# Recognition of a tryptophan and its charged surroundings

A tryptophan marks this site on S-adenosylmethionine tRNA ribosyltransferase, sitting among arginines near a glycine-proline loop. Its designed partner is a helical minibinder of 94 residues.

Target: MAAAEDELRTTILRMTRERGPASSICPSDAARAVGGDGWRELMDDAREAARRLAREGAVEITQKGEVVDPDAAWRGPIRIRARDAS

Starting binder: SEEEYERAVEEAREEIMDSVIEMLSNASTVESAPEADMQYAEKVFVDFFRKFPREVRRRILRDALREALRRTGDEKLAREIFEEAKRRGLKAAQ

A model of the two together, with the target as the first chain:
């Protein structure tokens, strides 16, 4: 387990909780918070951290506002948000 | 309504910005950008060009590019990717 992935997971949880379910972050927001100018090198790890969190039910991954399956082969940019209390 | 219109403007700005950032994360040159990413961005621009009048389009494009540059720090590549996706979308929307 890479230390960067653990830090990205923690960062995603913190940032999504701060914003609540009505707002979302992009993986690059977490990657920049952890890696600064090196954010591009962390993007694959950030996306994977988001997938793991979504599998665990801790966040939702969305595209164009719609929740997507974290295991699906989606293409294009994603957003990450806190789960809505339904 | 004005509220619905402003929401649509914000969504378009975000979609354009997100597509540029996504391509930047996967490419070191415009030529190396994955074709699937470029096709996705092209579709975003097609929908955009068909939805808004020219003056509104200029505002949205300016704001989306400005924010993408702020978030990424690679002004030259971000601008090149943005212009290529815009060019493809404009051509396809005509």
């Amino acid at each position: 387990m890479a230390a960067a992935e653990d830090e990205l997971r923690t960062t995603i949880l913190r940032m999504t909780r701060e914003r609540g379910p009505a707002s979302s972050i992009c993986p690059s927001d977490a990657a920049r918070a952890v890696g600064g100018d090196g954010w591009r090198e962390l993007m694959d790890d950030a996306r994977e951290a988001a997938r793991r969190l979504a599998r665990e039910g801790a966040v939702e991954i969305t595209q164009k506002g719609e929740v997507v399956d974290p295991d699906a082969a989606w293409r294009g940019p994603i957003r990450i948000r806190a789960r809505d209390a339904s | 309504s004005e509220e619905e219109y402003e929401r649509a403007v914000e969504e378009a700005r975000e979609e354009i910005m997100d597509s540029v950032i996504e391509m930047l994360s996967n490419a070191s040159t415009v030529e190396s950008a994955p074709e699937a990413d470029m096709q996705y961005a092209e579709k975003v621009f097609v929908d955009f060009f068909r939805k808004f009048p020219r003056e509104v389009r200029r505002r949205i494009l300016r704001d989306a590019l400005r924010e993408a540059l702020r978030r990424t720090g690679d002004e030259k590549l971000a601008r090149e990717i943005f212009e290529e996706a815009k060019r493809r979308g404009l051509k396809a929307a005509q």

All structures and effects below are computed predictions, plausible but untested by experiment. Each mutant is compared with the reference, the best design so far. Mutated residues belong to the binder, and the partners they contact belong to the target.

## 1. Position 71

The mutation is arginine 71 to lysine, in helix 3, where arginine pairs with Asp29 and makes a backbone hydrogen bond to Arg32. The modelled interface improves, and this mutant becomes the reference. Lysine keeps both links and adds packing against Arg32, which may outweigh its nearness to positive Arg79.

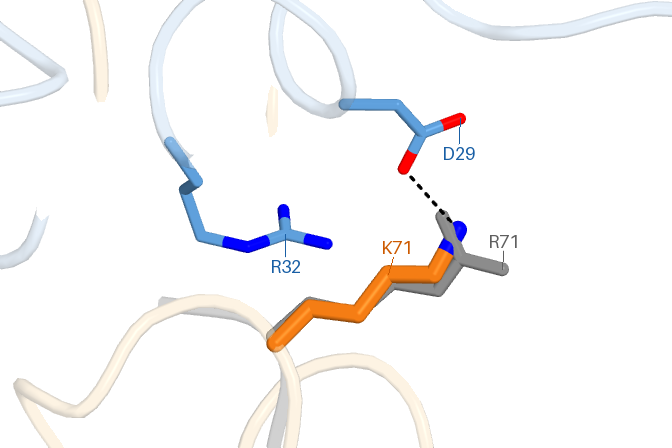
Arginine 71 (gray) to lysine (orange), with target Asp29 and Arg32 in blue. In every panel, a dashed line is a polar contact in that particular model; the text follows the consensus of the predictions, so the two can differ.

## 2. Positions 18 and 21

Helix 1 takes aspartate 18 to valine and isoleucine 21 to tyrosine. Asp18 lies against Pro77 and forms a salt bridge with Arg79; Ile21 rests on Trp39. The pair is predicted to be severely deleterious. No reliable binding arrangement emerges, perhaps through lost charge pairing or crowding at the tryptophan.

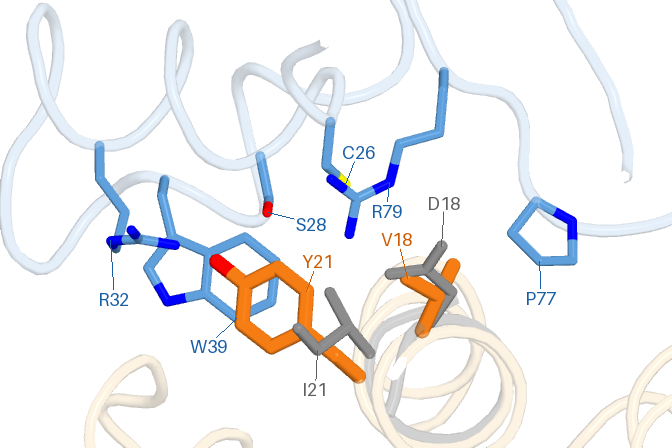
Aspartate 18 to valine and isoleucine 21 to tyrosine, overlaid on the reference pose near target Trp39, Pro77 and Arg79.

## 3. Positions 15 and 26

Glutamate 15 to histidine accompanies asparagine 26 to glutamine. Glu15 pairs with Lys64, while Asn26 only grazes Arg47. The mutant is expected to be a weaker binder. Histidine still touches Lys64 but loses the salt bridge, the likelier cause since Gln26 remains peripheral.

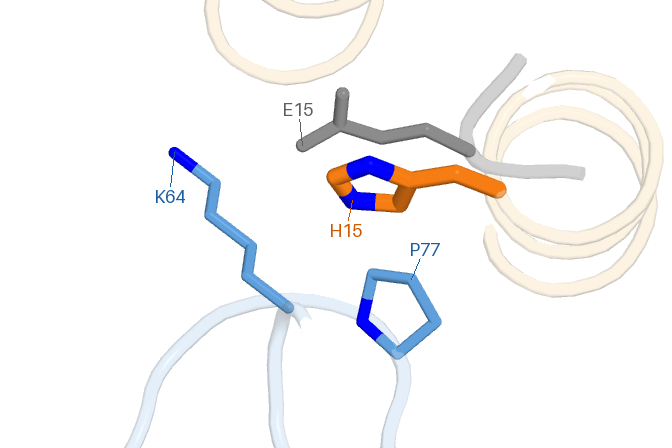
Glutamate 15 to histidine, with target Lys64 and Pro77.

## 4. Positions 21 and 40

Isoleucine 21 to asparagine alters a Trp39 contact, and tyrosine 40 to glutamine replaces a helix 2 ring lying along Arg75, Gly76 and Pro77. The modelled interface deteriorates sharply. The binder's placement becomes uncertain, plausibly because both polar amides cover these surfaces poorly.

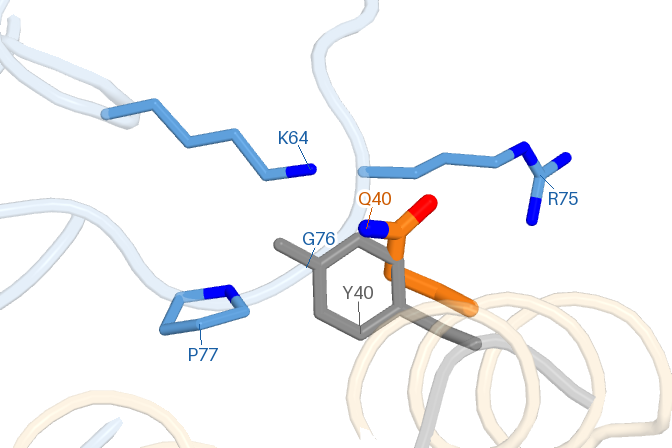
Tyrosine 40 to glutamine, with target Arg75, Gly76 and Pro77.

## 5. Positions 17 and 19

Methionine 17 to alanine and serine 19 to proline change residues that merely brush Arg79 and Pro77, respectively. A far weaker binder is expected, with no dependable docking. Proline lacks the amide hydrogen that sustains a helix and may distort helix 1, though alanine could contribute.

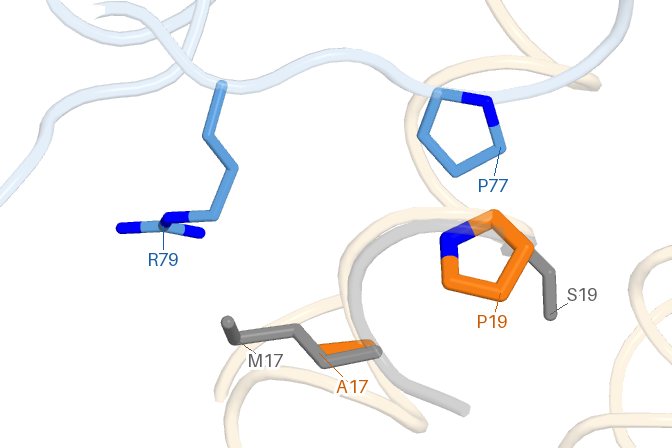
Methionine 17 to alanine and serine 19 to proline, with target Pro77 and Arg79.

## 6. Positions 22 and 24

This mutant combines glutamate 22 to leucine with leucine 24 to valine. Glu22 pairs with Arg47 and lies over Gly76 and Pro77; Leu24 makes a backbone hydrogen bond to Arg40. The modelled interface improves greatly, and both mutations are carried forward.

Leu22 keeps the loop contacts, while Val24 keeps the backbone bond and adds contact with Trp39. Target Arg47 loses both the salt bridge and a hydrogen bond from binder Ser25. Nonpolar packing seems worth more here than those polar links, although neither mutation can be credited alone.

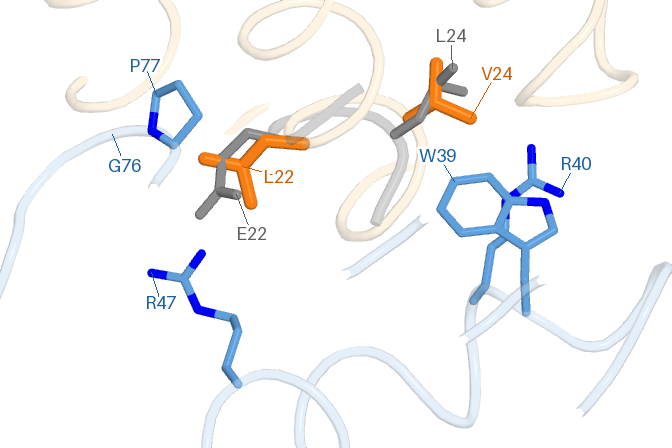
Glutamate 22 to leucine and leucine 24 to valine, with target Trp39, Arg40, Arg47, Gly76 and Pro77.

## 7. Positions 21 and 24

Isoleucine 21 to tyrosine and valine 24 to glutamine replace two residues touching Trp39. Together they are predicted to be strongly deleterious. The complex has no trustworthy geometry, suggesting that longer, more polar groups fit badly around the indole ring.

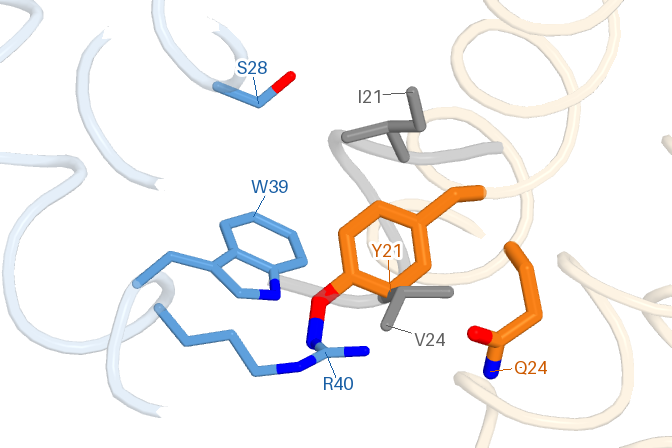
Isoleucine 21 to tyrosine and valine 24 to glutamine, with target Trp39 and Arg40.

## 8. Positions 18 and 71

Aspartate 18 to tryptophan and lysine 71 to aspartate change the salt-bridge partners of Arg79 and Asp29, respectively. The mutant is expected to be a much weaker binder and cannot be placed reliably. Bulk at position 18 and an acid facing Asp29 are both plausible causes.

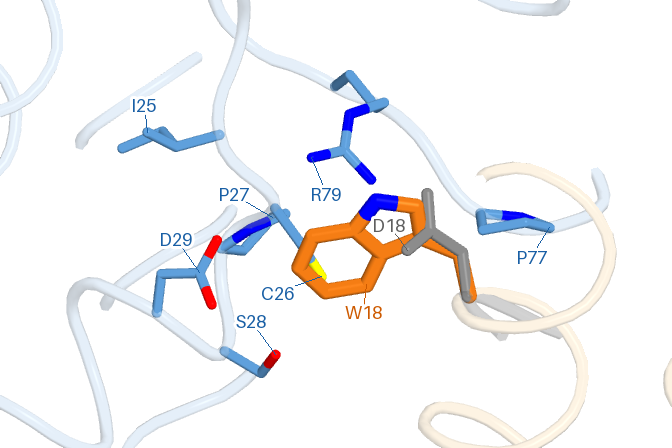
Aspartate 18 to tryptophan, overlaid on the reference pose near target Asp29, Pro77 and Arg79.

## 9. Positions 21 and 24

Isoleucine 21 to histidine and valine 24 to tyrosine put rings where branched side chains meet Trp39. The modelled interface deteriorates severely, leaving no well-defined complex. Compact aliphatic groups probably fit this spot better.

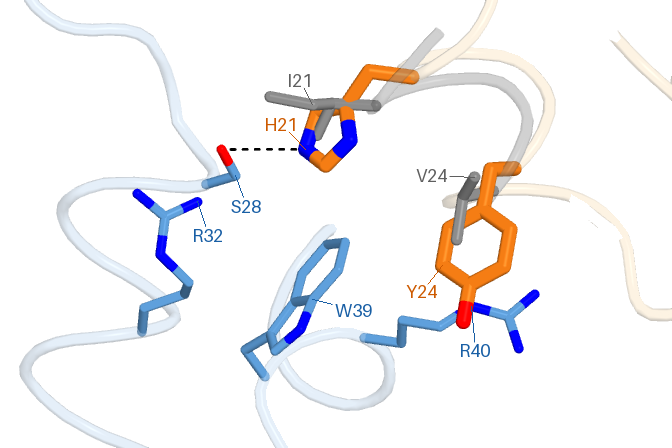
Isoleucine 21 to histidine and valine 24 to tyrosine, with target Trp39 and Arg40.

## 10. Positions 7 and 18

Arginine 7 to tryptophan joins aspartate 18 to tyrosine. Arg7 has no persistent target contact, whereas Asp18 pairs with Arg79. The combination is predicted to be highly deleterious. Tyrosine touches Cys26, Asp29, Pro77 and Arg79 and hydrogen-bonds to Asp29, but the salt bridge disappears, as does binder Glu14's packing against Arg79. Broader contact apparently cannot replace the charge pair, though Trp7 may share responsibility.

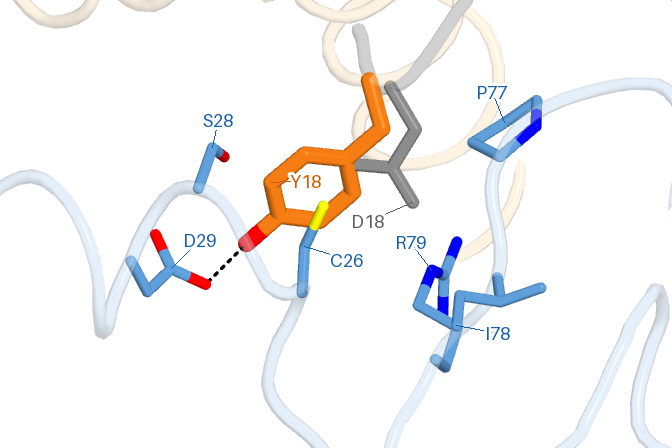
Aspartate 18 to tyrosine, with target Cys26, Asp29, Pro77 and Arg79.

## 11. Positions 14 and 21

The mutations are glutamate 14 to leucine and isoleucine 21 to methionine. Glu14 packs and pairs with Arg79; Ile21 meets Trp39. Much weaker binding is expected. Both replacements keep their packing partners, but the salt bridge goes, binder Thr72 stops packing against Trp39, and binder Arg70 approaches positive Arg32. Flexible methionine may disturb the fit around the tryptophan.

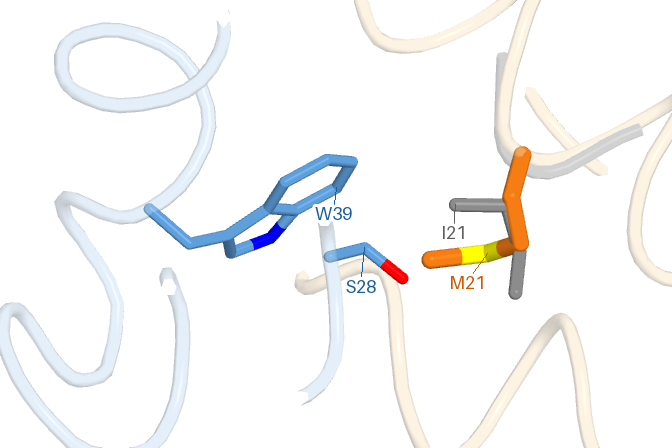
Isoleucine 21 to methionine, with target Ser28 and Trp39.

## 12. Positions 22 and 40

Leucine 22 to methionine and tyrosine 40 to phenylalanine alter residues covering Gly76 and Pro77. The modelled interface deteriorates. Their packing partners persist and binder Ser25 regains its hydrogen bond to Arg47, so the contacts leave this result unexplained.

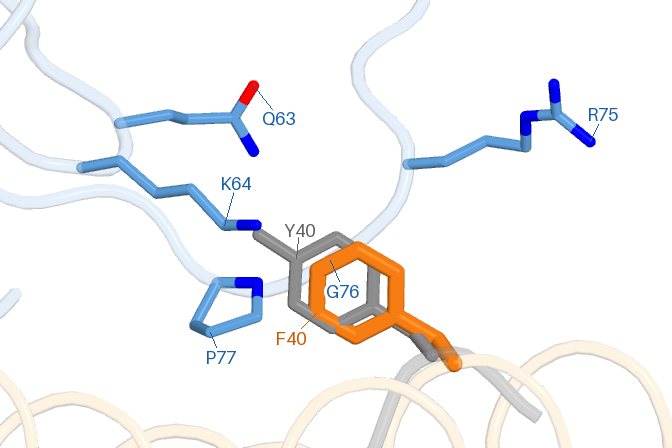
Tyrosine 40 to phenylalanine, with target Arg75, Gly76 and Pro77.

## 13. Positions 18 and 71

Aspartate 18 to leucine and lysine 71 to tyrosine substitute uncharged groups for the partners of Arg79 and Asp29. This is expected to be a far weaker binder. No convincing pose remains, suggesting that at least one of these salt bridges helps position the binder.

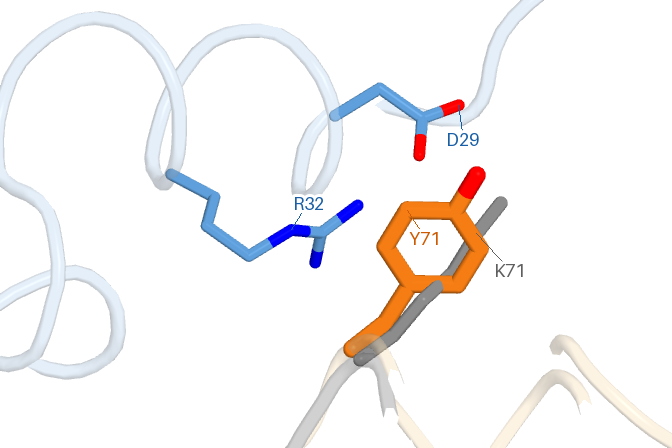
Lysine 71 to tyrosine, overlaid on the reference pose near target Asp29 and Arg32.

## 14. Position 19

Serine 19 to threonine adds a methyl group to a residue skimming Pro77. The mutation is predicted to be neutral and is not retained. Threonine stays marginal, and a salt bridge gained between binder Glu15 and target Lys64 brings no evident advantage.

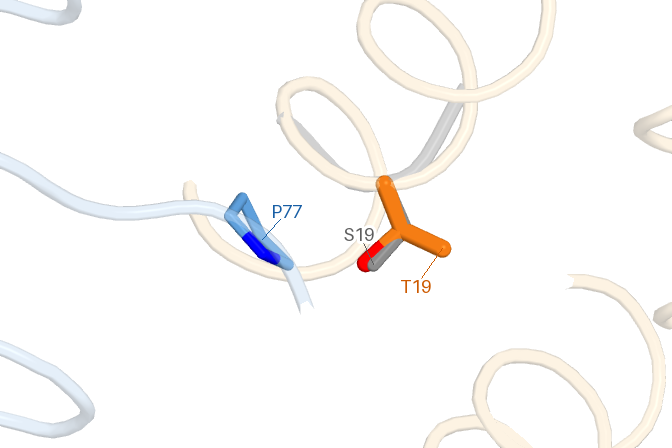
Serine 19 to threonine, with target Pro77.

## 15. Positions 14 and 26

Glutamate 14 to leucine now accompanies asparagine 26 to lysine. Glu14 pairs with Arg79, while Asn26 has no lasting target contact. The pair is predicted to be beneficial and enters the reference. Leucine lies against Arg79 without a salt bridge and lysine finds no steady partner, so the contacts offer no clear explanation. The result does point to methionine as the likely liability in mutant 11.

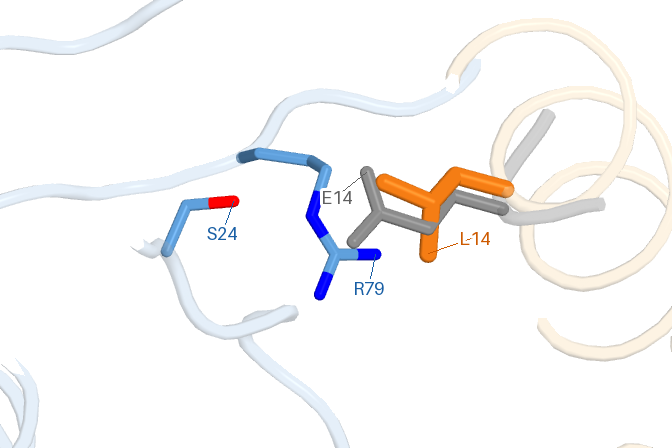
Glutamate 14 to leucine, with target Ser24 and Arg79.

## 16. Positions 24 and 40

Valine 24 to aspartate comes with tyrosine 40 to tryptophan. Val24 contacts Trp39 and Arg40; the tyrosine covers Arg75 through Pro77. The modelled interface is about as good as before, and the reference stands.

Asp24 trades valine's contacts for a salt bridge with target Arg40, and the new tryptophan also reaches Gln63 and Lys64. Binder Thr72 shifts its backbone bond from Trp39 to Arg40. Gains and losses may cancel.

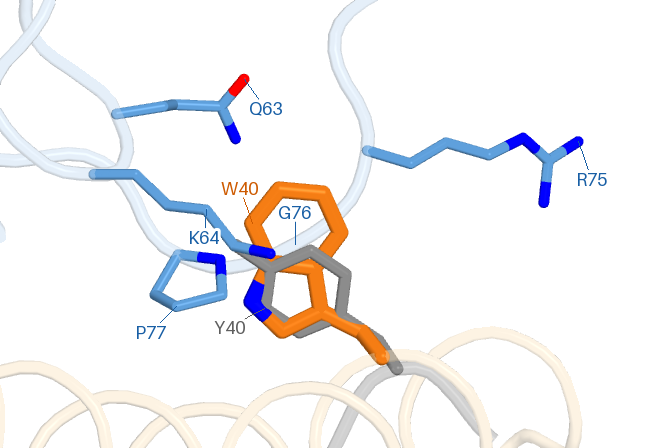
Tyrosine 40 to tryptophan, with target Gln63, Lys64 and Arg75 through Pro77.

## 17. Positions 15 and 72

Glutamate 15 to aspartate is paired with threonine 72 to valine. Glu15 touches Lys64; Thr72 meets Trp39 through packing and a backbone hydrogen bond. A weaker binder is expected. Asp15 scarcely reaches Lys64, Val72 keeps only the packing, and binder Asp74 loses its salt bridge with Arg40. These losses probably outweigh a new bridge from binder Asp47 to Lys64.

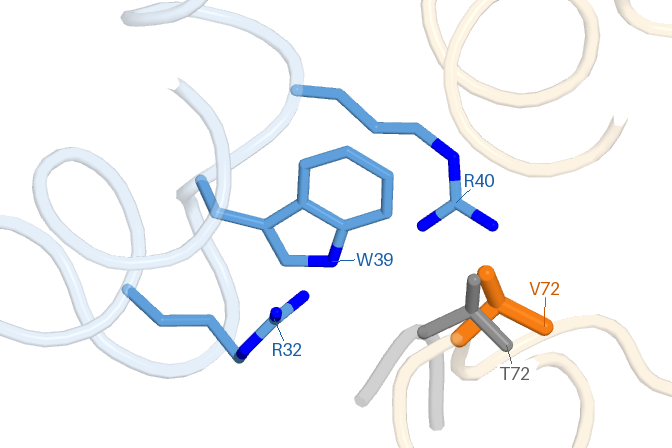
Threonine 72 to valine, with target Arg32, Trp39 and Arg40.

## What the target favors

Mutant 15 is the best design and is expected to be a far stronger binder than the start. It carries Leu14, Leu22, Val24, Lys26 and Lys71.

Final binder: SEEEYERAVEEARLEIMDSVILMVSKASTVESAPEADMQYAEKVFVDFFRKFPREVRRRILRDALREALRKTGDEKLAREIFEEAKRRGLKAAQ

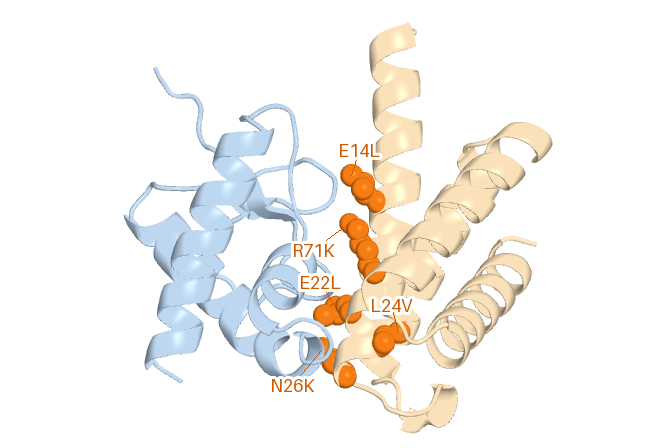
The final complex, with the target pale blue, the binder pale orange and side chains differing from the start as orange spheres.

The predictions favor compact nonpolar side chains, binder Ile21 and Val24, against target Trp39, supported by binder Ser25 and Thr72. Over the target's glycine-proline loop they favor Leu22 and Tyr40. Tryptophan at binder position 40 with aspartate at 24 is a comparable alternative.

Around this packing, the favored design matches charges: binder Asp18 with target Arg79, binder Lys71 with target Asp29, and binder Asp74 with target Arg40. Salt bridges from positions 14 and 22 appear dispensable.

The evidence comes mostly from paired mutations, but the predictions argue against replacing Ile21, removing the charges at 18 and 71, giving up Thr72's backbone bond, or placing proline within helix 1.